# Reading the interface of a minibinder for a DUF6878 protein

The target, a DUF6878 family protein from Hyphomicrobium (possibly a single domain of it): MSLFDWEWPIEQAKAVLIAHLKTLGYTEVRVGYDGIGDEGGITDIEALEPKLVKIKLMQDGWRIPPHEALADALENFAWKVLDEHHDGFEIDDGAFGTVTLNVTTRKLTLERNDRFTSFETTTVEV

The starting design, an 89-residue minibinder: SAREIEKEFQREARAKGRKFLEELKRKGIKLSEEVKKELLKIMEPIEKKYIAKVKEEIKDPEARYNLIKKIPFLAKRASKLYLKKLAKQ

Backbone model:
Amino acid sequence: MSLFDWEWPIEQAKAVLIAHLKTLGYTEVRVGYDGIGDEGGITDIEALEPKLVKIKLMQDGWRIPPHEALADALENFAWKVLDEHHDGFEIDDGAFGTVTLNVTTRKLTLERNDRFTSFETTTVEV
Amino acid sequence: SAREIEKEFQREARAKGRKFLEELKRKGIKLSEEVKKELLKIMEPIEKKYIAKVKEEIKDPEARYNLIKKIPFLAKRASKLYLKKLAKQ
Repeated sequence: MSLFDWEWPIEQAKAVLIAHLKTLGYTEVRVGYDGIGDEGGITDIEALEPKLVKIKLMQDGWRIPPHEALADALENFAWKVLDEHHDGFEIDDGAFGTVTLNVTTRKLTLERNDRFTSFETTTVEV
Repeated sequence: SAREIEKEFQREARAKGRKFLEELKRKGIKLSEEVKKELLKIMEPIEKKYIAKVKEEIKDPEARYNLIKKIPFLAKRASKLYLKKLAKQ
């Protein structure tokens, strides 16, 4: 069964990912994005595995998902969220942020940081 | 690899979209339904080319299926990007 399908509404894609993430012991995922100068995409993917902290294998429990299929599905899910909720994030000054999916609460959030250009004028007599 | 084909597709789609936008700006052409149709005509052969490449080169069925579906999505995003830039003028 596929971890992600482009035809699925966000809520269906979210539910499928949550079910799979639970079986792997992940309680949260975060997918970073960045766009500027008409270019951009997914910059990083991390998943929270609290078990690793509990057995003292990692200090904070965040890791890069080792399965390529899961990482691809998370990337594609984030693209779908961005296409719906931050279309144009890569235009001109652009934006960066994070798509966060909490597996425990099922909460999906999008952090947006829009950049802008401003000017500071100084005048000197020559 | 599937990642490489995706990146090649995005580079070509972006290059063609940018060139199209620059031509419209030079001619003073504004956003219209005809502009949207012309951009679709530009993107369609690129989509077909890379879908064929994926079918030929990617053997893993899941990766192949996912990338074949992702290419139209990425083409739509490239088109929306250049249409938005044109509208901002």

The target site combines a helix bearing E75, N76, W79 and D83 with loops bearing W6, D38 and the stretch from D87 to D92. It is rich in acidic side chains, with some nonpolar surface among them. The binder faces it mainly with helix 3, joined by parts of helix 1.

All structures and binding changes here are computed by a model that evaluates predicted interfaces, and none is measured. Each trial alters the current lead, the best design so far, and is compared with it. Substitutions always refer to the binder.

## 1. What does L81F do on helix 3?

Predicted affinity is lower. Binder L81 rests against target D38 and E90, and phenylalanine keeps those contacts while also reaching target I91. Elsewhere, binder K85 gains contact with target I91, and binder R14 trades its packing against target E39 for a hydrogen bond to the D38 backbone. These contacts do not readily explain the loss, though a rigid ring may fit less comfortably than leucine. The starting design remains the current lead.

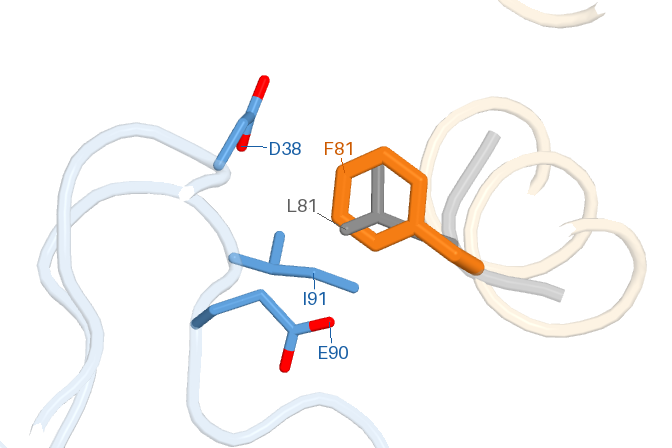
L81F beside target D38, E90 and I91, with the old side chain in gray, the new one in orange and target residues in blue. Dashes in these pictures mark polar contacts in a single prediction; the text goes by what most predictions agree on, which may be fewer bonds.

## 2. How does the design respond to L74F?

This substitution is predicted to improve binding. L74, on helix 3, has no lasting contact with the target, whereas phenylalanine reaches target W79. Aromatic rings pack well together and shield each other from water, which probably outweighs the loss of the salt bridge between binder K70 and target E75. The L74F design becomes the current lead.

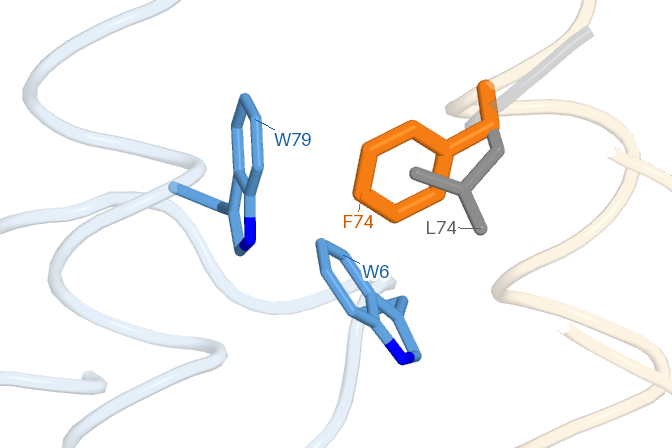
L74F with target W6 and W79.

## 3. What happens with L81W?

The modelled interaction gets much weaker. In the current lead, L81 touches target D38, E90 and I91, but tryptophan retains only I91. Nearby, binder K84 loses contact with target I91, K85 stops packing against target D38, and K88 loses its salt bridge to target D92. Binder R18 gains a salt bridge to target D38 and R77 settles against target D83, but the bulky ring appears to disturb this end of helix 3 too much. L81 stays.

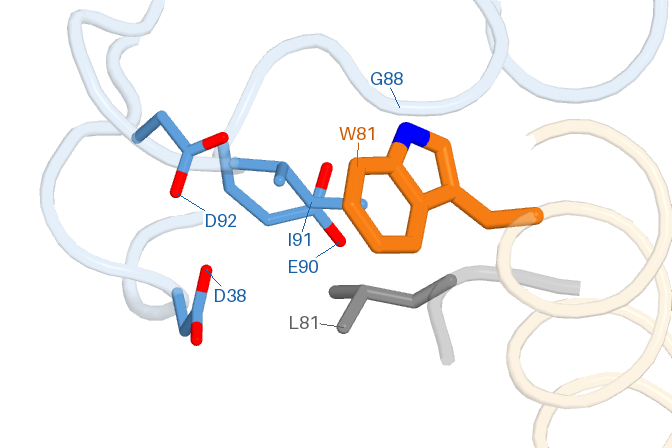
L81W among target D38, G88, E90, I91 and D92.

## 4. What is the effect of Q10M + K36E?

The predicted effect is positive. Position 10 lies on helix 1 and position 36 on helix 2, and neither makes a persistent target contact before or after, so the contacts offer no explanation. A change within the binder's own fold is possible, but neither substitution can be credited separately. Both join F74 in the current lead.

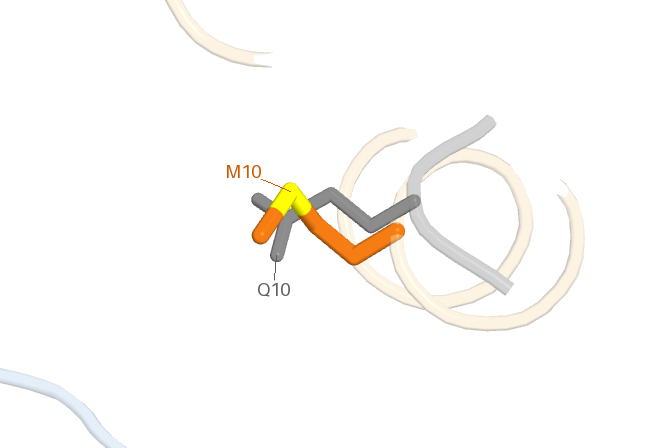
Q10M, with no target residue near enough to be drawn.

## 5. How does R14L + E62V fare?

Predicted binding is far weaker. From helix 1, R14 donates a hydrogen bond to the backbone of target D38 and forms a salt bridge with target E90. Leucine can do neither and loses touch with the target. Position 62, on helix 3, has no regular target contact as either glutamate or valine. Binder K70 regains its bridge to target E75, yet the pair is not kept. Losing the arginine is a plausible cause, although E62V may contribute.

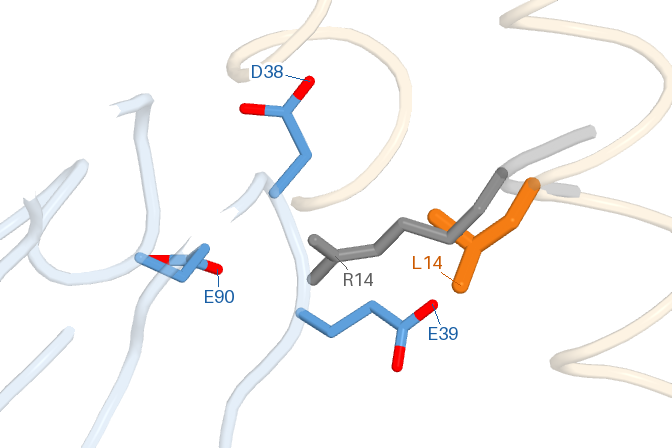
R14L near target D38, E39 and E90.

## 6. What follows from E62N + R77Q?

Predicted affinity is much lower. R77, in the middle of the binding face of helix 3, lies against target W79 and D83 and forms salt bridges with D83, D87 and E90. Shorter, neutral glutamine only touches and hydrogen-bonds to D83. Position 62 remains out of contact. Removing a positive charge from this acidic cluster is the likelier cause, but the trial cannot separate the substitutions. The current lead is unchanged.

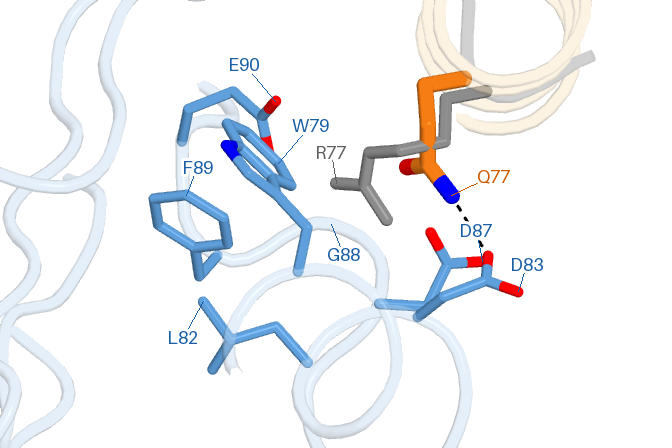
R77Q with target W79, L82, D83 and D87 through E90.

## 7. What does R14S change?

It is predicted to impair binding. Serine is short and uncharged, and it replaces neither the arginine's hydrogen bond to the target D38 backbone nor its salt bridge to target E90. Because this substitution comes alone, it supports a role for R14 itself. The drop is smaller than in trial 5, where either leucine or E62V could account for the difference. R14 is retained.

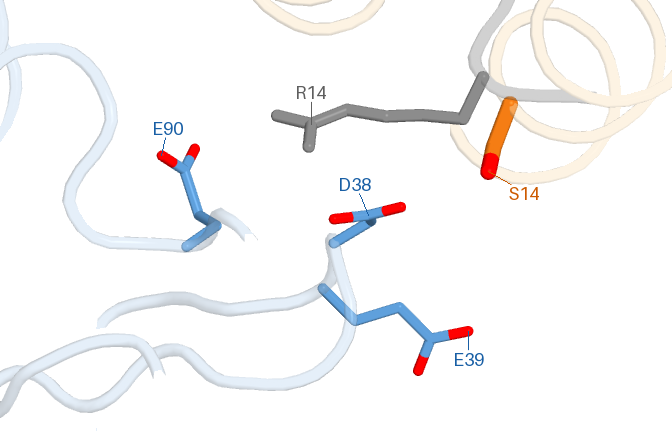
R14S near target D38, E39 and E90.

## 8. How does E62Q + R77L compare?

The predicted effect is strongly negative. L77 preserves the packing against target W79 and D83 but gives up the salt bridges to D83, D87 and E90. Q62 only grazes target A69. Binder K70 regains its bridge to target E75, while binder F74 loses a contact with target W6 that it has in the current lead. Together with trial 6, this suggests that position 77 needs charge as well as packing, though E62 changes in both trials. Neither substitution is kept.

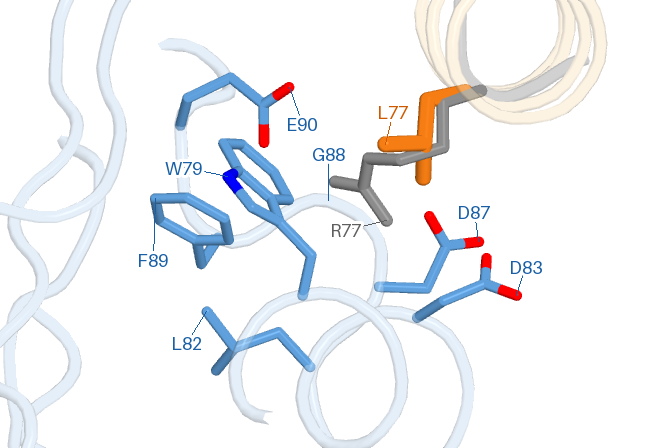
R77L with target W79, L82, D83 and D87 through E90.

## 9. What comes of R14P + F74K?

The modelled interaction gets far weaker. Proline removes the links from position 14 to target D38 and E90, and it may also distort helix 1. Lysine at 74 still touches target W79 but loses W6, putting a flexible, charged chain where a ring lay against tryptophans. Binder F73 also loses contact with target K80. Either substitution could be costly, and the current lead stands.

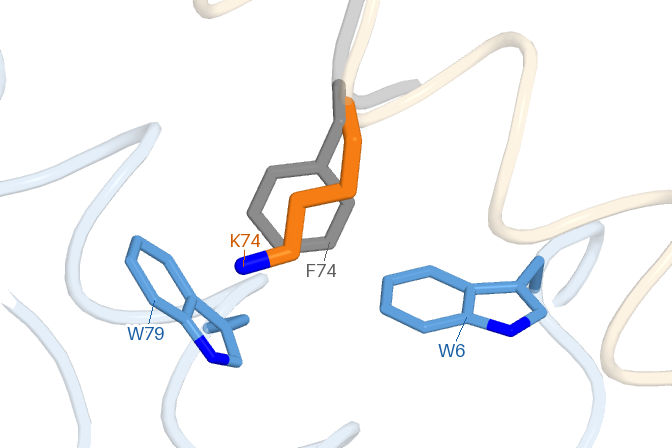
F74K beside target W6 and W79.

## 10. What does K80N + K84I do?

Predicted binding is much weaker. On helix 3, binder K80 forms a salt bridge with target D83, whereas asparagine only brushes target D87. Binder K84 lies along target D87 and I91, and isoleucine keeps only the I91 contact. The pair removes positive charge opposite an acidic surface, a likely reason for the loss, although each substitution's share is unknown. Both lysines stay.

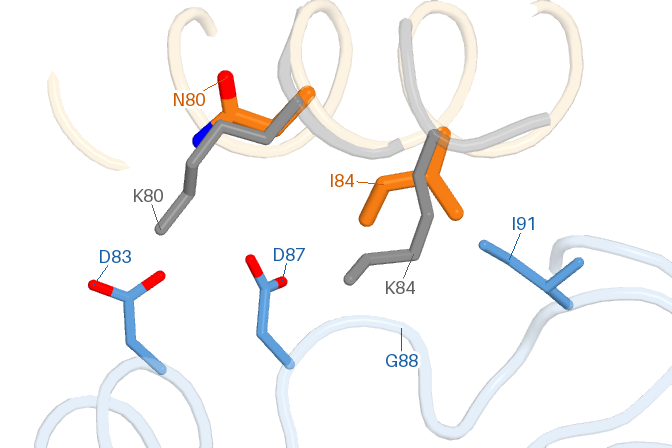
K80N + K84I with target D83, D87, G88 and I91.

## 11. How does the design respond to K70E?

Predicted affinity is far lower. K70, on helix 3, rests against target W6 and hydrogen-bonds to target N76. The model cannot place the variant on the target with confidence, so its contacts are unknown. Reversing the charge near target E75 could create repulsion, but this remains an inference. The current lead keeps K70.

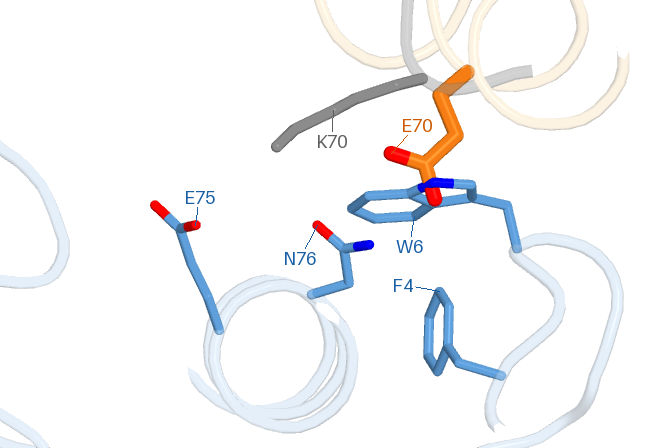
K70E, with the variant laid onto the earlier design's pose, near target F4, W6, E75 and N76.

## 12. What is the effect of R3N?

The predicted effect is negative. Near the start of helix 1, R3 forms a salt bridge with target E75 and lies against target R63, despite their shared positive charge. Asparagine holds no contact with the target. Relief from the like charge apparently does not repay the lost bridge and packing, so R3 stays.

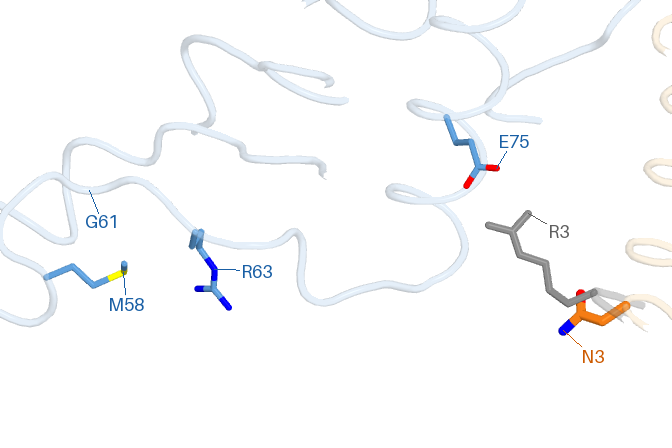
R3N with target M58, G61, R63 and E75.

## 13. What happens with F74L?

This substitution is predicted to impair binding greatly. Restoring the original leucine removes the contacts with target W6 and W79, and binder F73 loses touch with target K80. Binder K70 recovers its salt bridge to target E75 without making up the difference. This agrees with trial 2, now with M10 and E36 present: leucine is hydrophobic but seems to lack the ring's reach. F74 is retained.

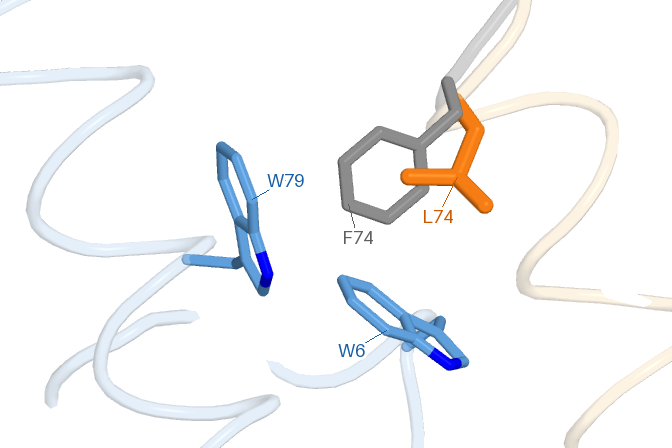
F74L beside target W6 and W79.

## 14. How does F74E fare?

The modelled interaction gets much weaker. Glutamate maintains contact with neither target W6 nor W79, and binder F73 again parts from target K80. It also brings negative charge toward an acidic site. Since neutral leucine fares poorly too, the missing aromatic packing is the simplest shared explanation. The current lead is unchanged.

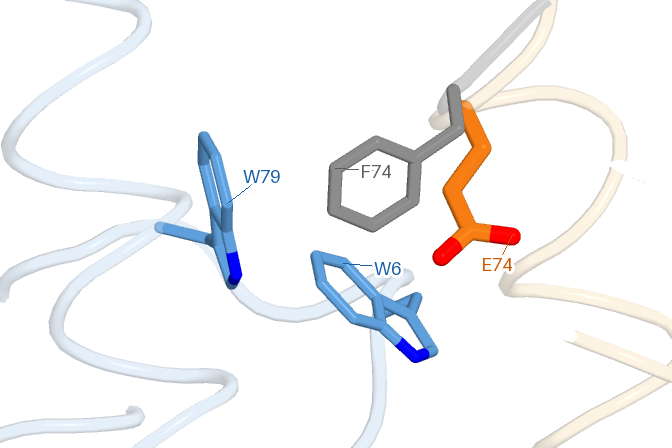
F74E beside target W6 and W79.

## 15. What does N66Y change?

Predicted binding is far weaker. N66, early in helix 3, hydrogen-bonds to target W6. Tyrosine instead hydrogen-bonds to target S2 and the backbone of L3 and F4, and rests against F4. The new contacts look favorable and do not explain the drop. Perhaps the bond to W6 matters more, as that tryptophan also meets several other binder residues. N66 stays.

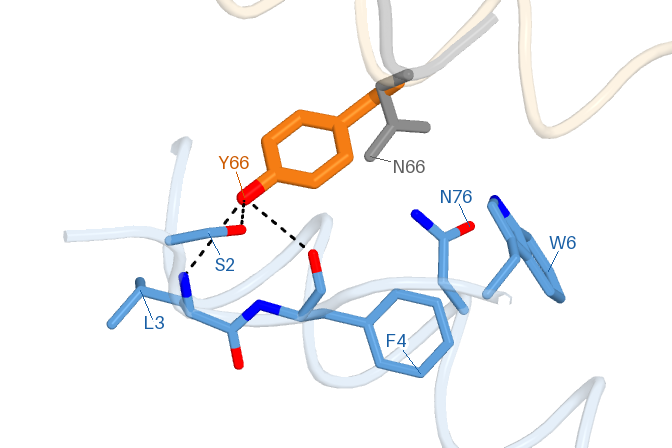
N66Y with target S2, L3, F4, W6 and N76.

## 16. What follows from F73Y?

Predicted affinity is lower. F73, on helix 3, nestles against target W6, W79, K80 and D83. Tyrosine adds a hydrogen bond to D83 but keeps only the packing against W6. Farther along the helix, binder R77 loses its bridge to target D87, binder K80 its bridge to target D83, and binder L81 its contact with target D38. Accommodating the hydroxyl seems to shift the ring and its neighbors. F73 is retained.

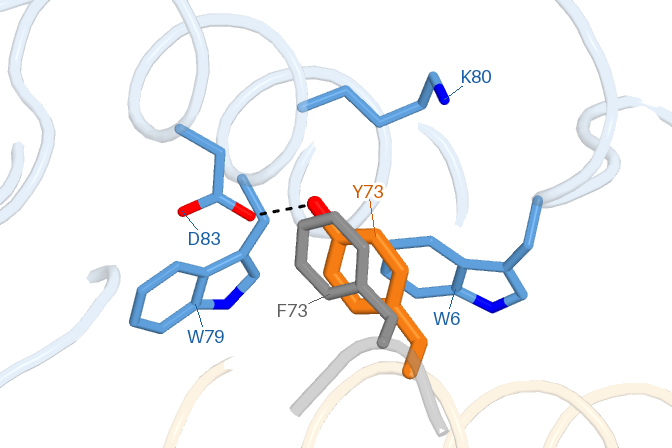
F73Y among target W6, W79, K80 and D83.

## 17. How does L81H compare?

The predicted effect is strongly negative. Histidine keeps contact with target E90 and I91 but loses D38. Binder F73, F74 and K84 also lose contacts with target K80, W6 and D87, respectively, although binder K70 regains its bridge to target E75. Every ring tried at 81, polar or nonpolar, does worse than leucine, which suggests that shape matters here. The substitution is not kept.

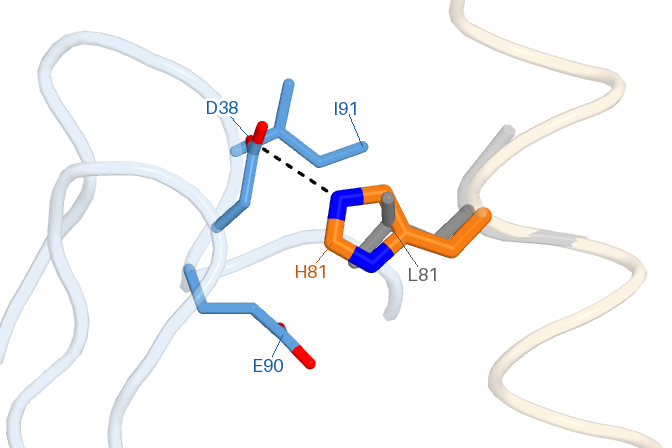
L81H beside target D38, E90 and I91.

## The resulting design

The best design overall comes from trial 4 and carries Q10M + K36E + L74F. Its predicted binding is far stronger than that of the starting design, and its interface is modelled with confidence.

Its sequence: SAREIEKEFMREARAKGRKFLEELKRKGIKLSEEVEKELLKIMEPIEKKYIAKVKEEIKDPEARYNLIKKIPFFAKRASKLYLKKLAKQ

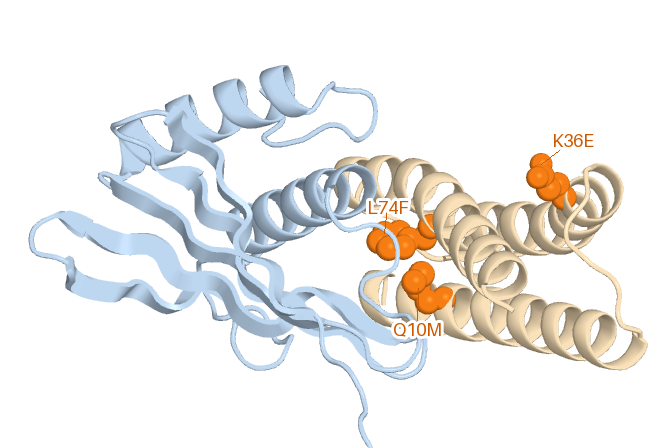
The whole final complex, with the target in pale blue, the binder in pale orange and the side chains that differ from the start as orange spheres.

## What this target wants from a binder

The predictions favor an aromatic center, with binder F73 and F74 against target W6 and W79. Beside it, binder N66 and K70 supply hydrogen bonds to target W6 and N76. Binder position 81 does best with leucine, whose branched chain fits against target D38, E90 and I91.

Around this center, the predictions favor long, positive side chains. Binder R3 meets target E75, and binder R14 meets target D38 and E90. Binder R77, K80 and K84 face the acidic patch of target D83, D87 and E90, though their support comes only from paired substitutions. Binder Y65, K69, K85 and K88 also make contacts but are untested, and M10 and E36 are favored as a pair for reasons the interface does not reveal.

The modelled results argue against rings at 81, tyrosine at 66 or 73, leucine or charged residues at 74, glutamate at 70, and stripping positive charge from the binding face. An added contact is not enough if it displaces the packing and salt bridges already there.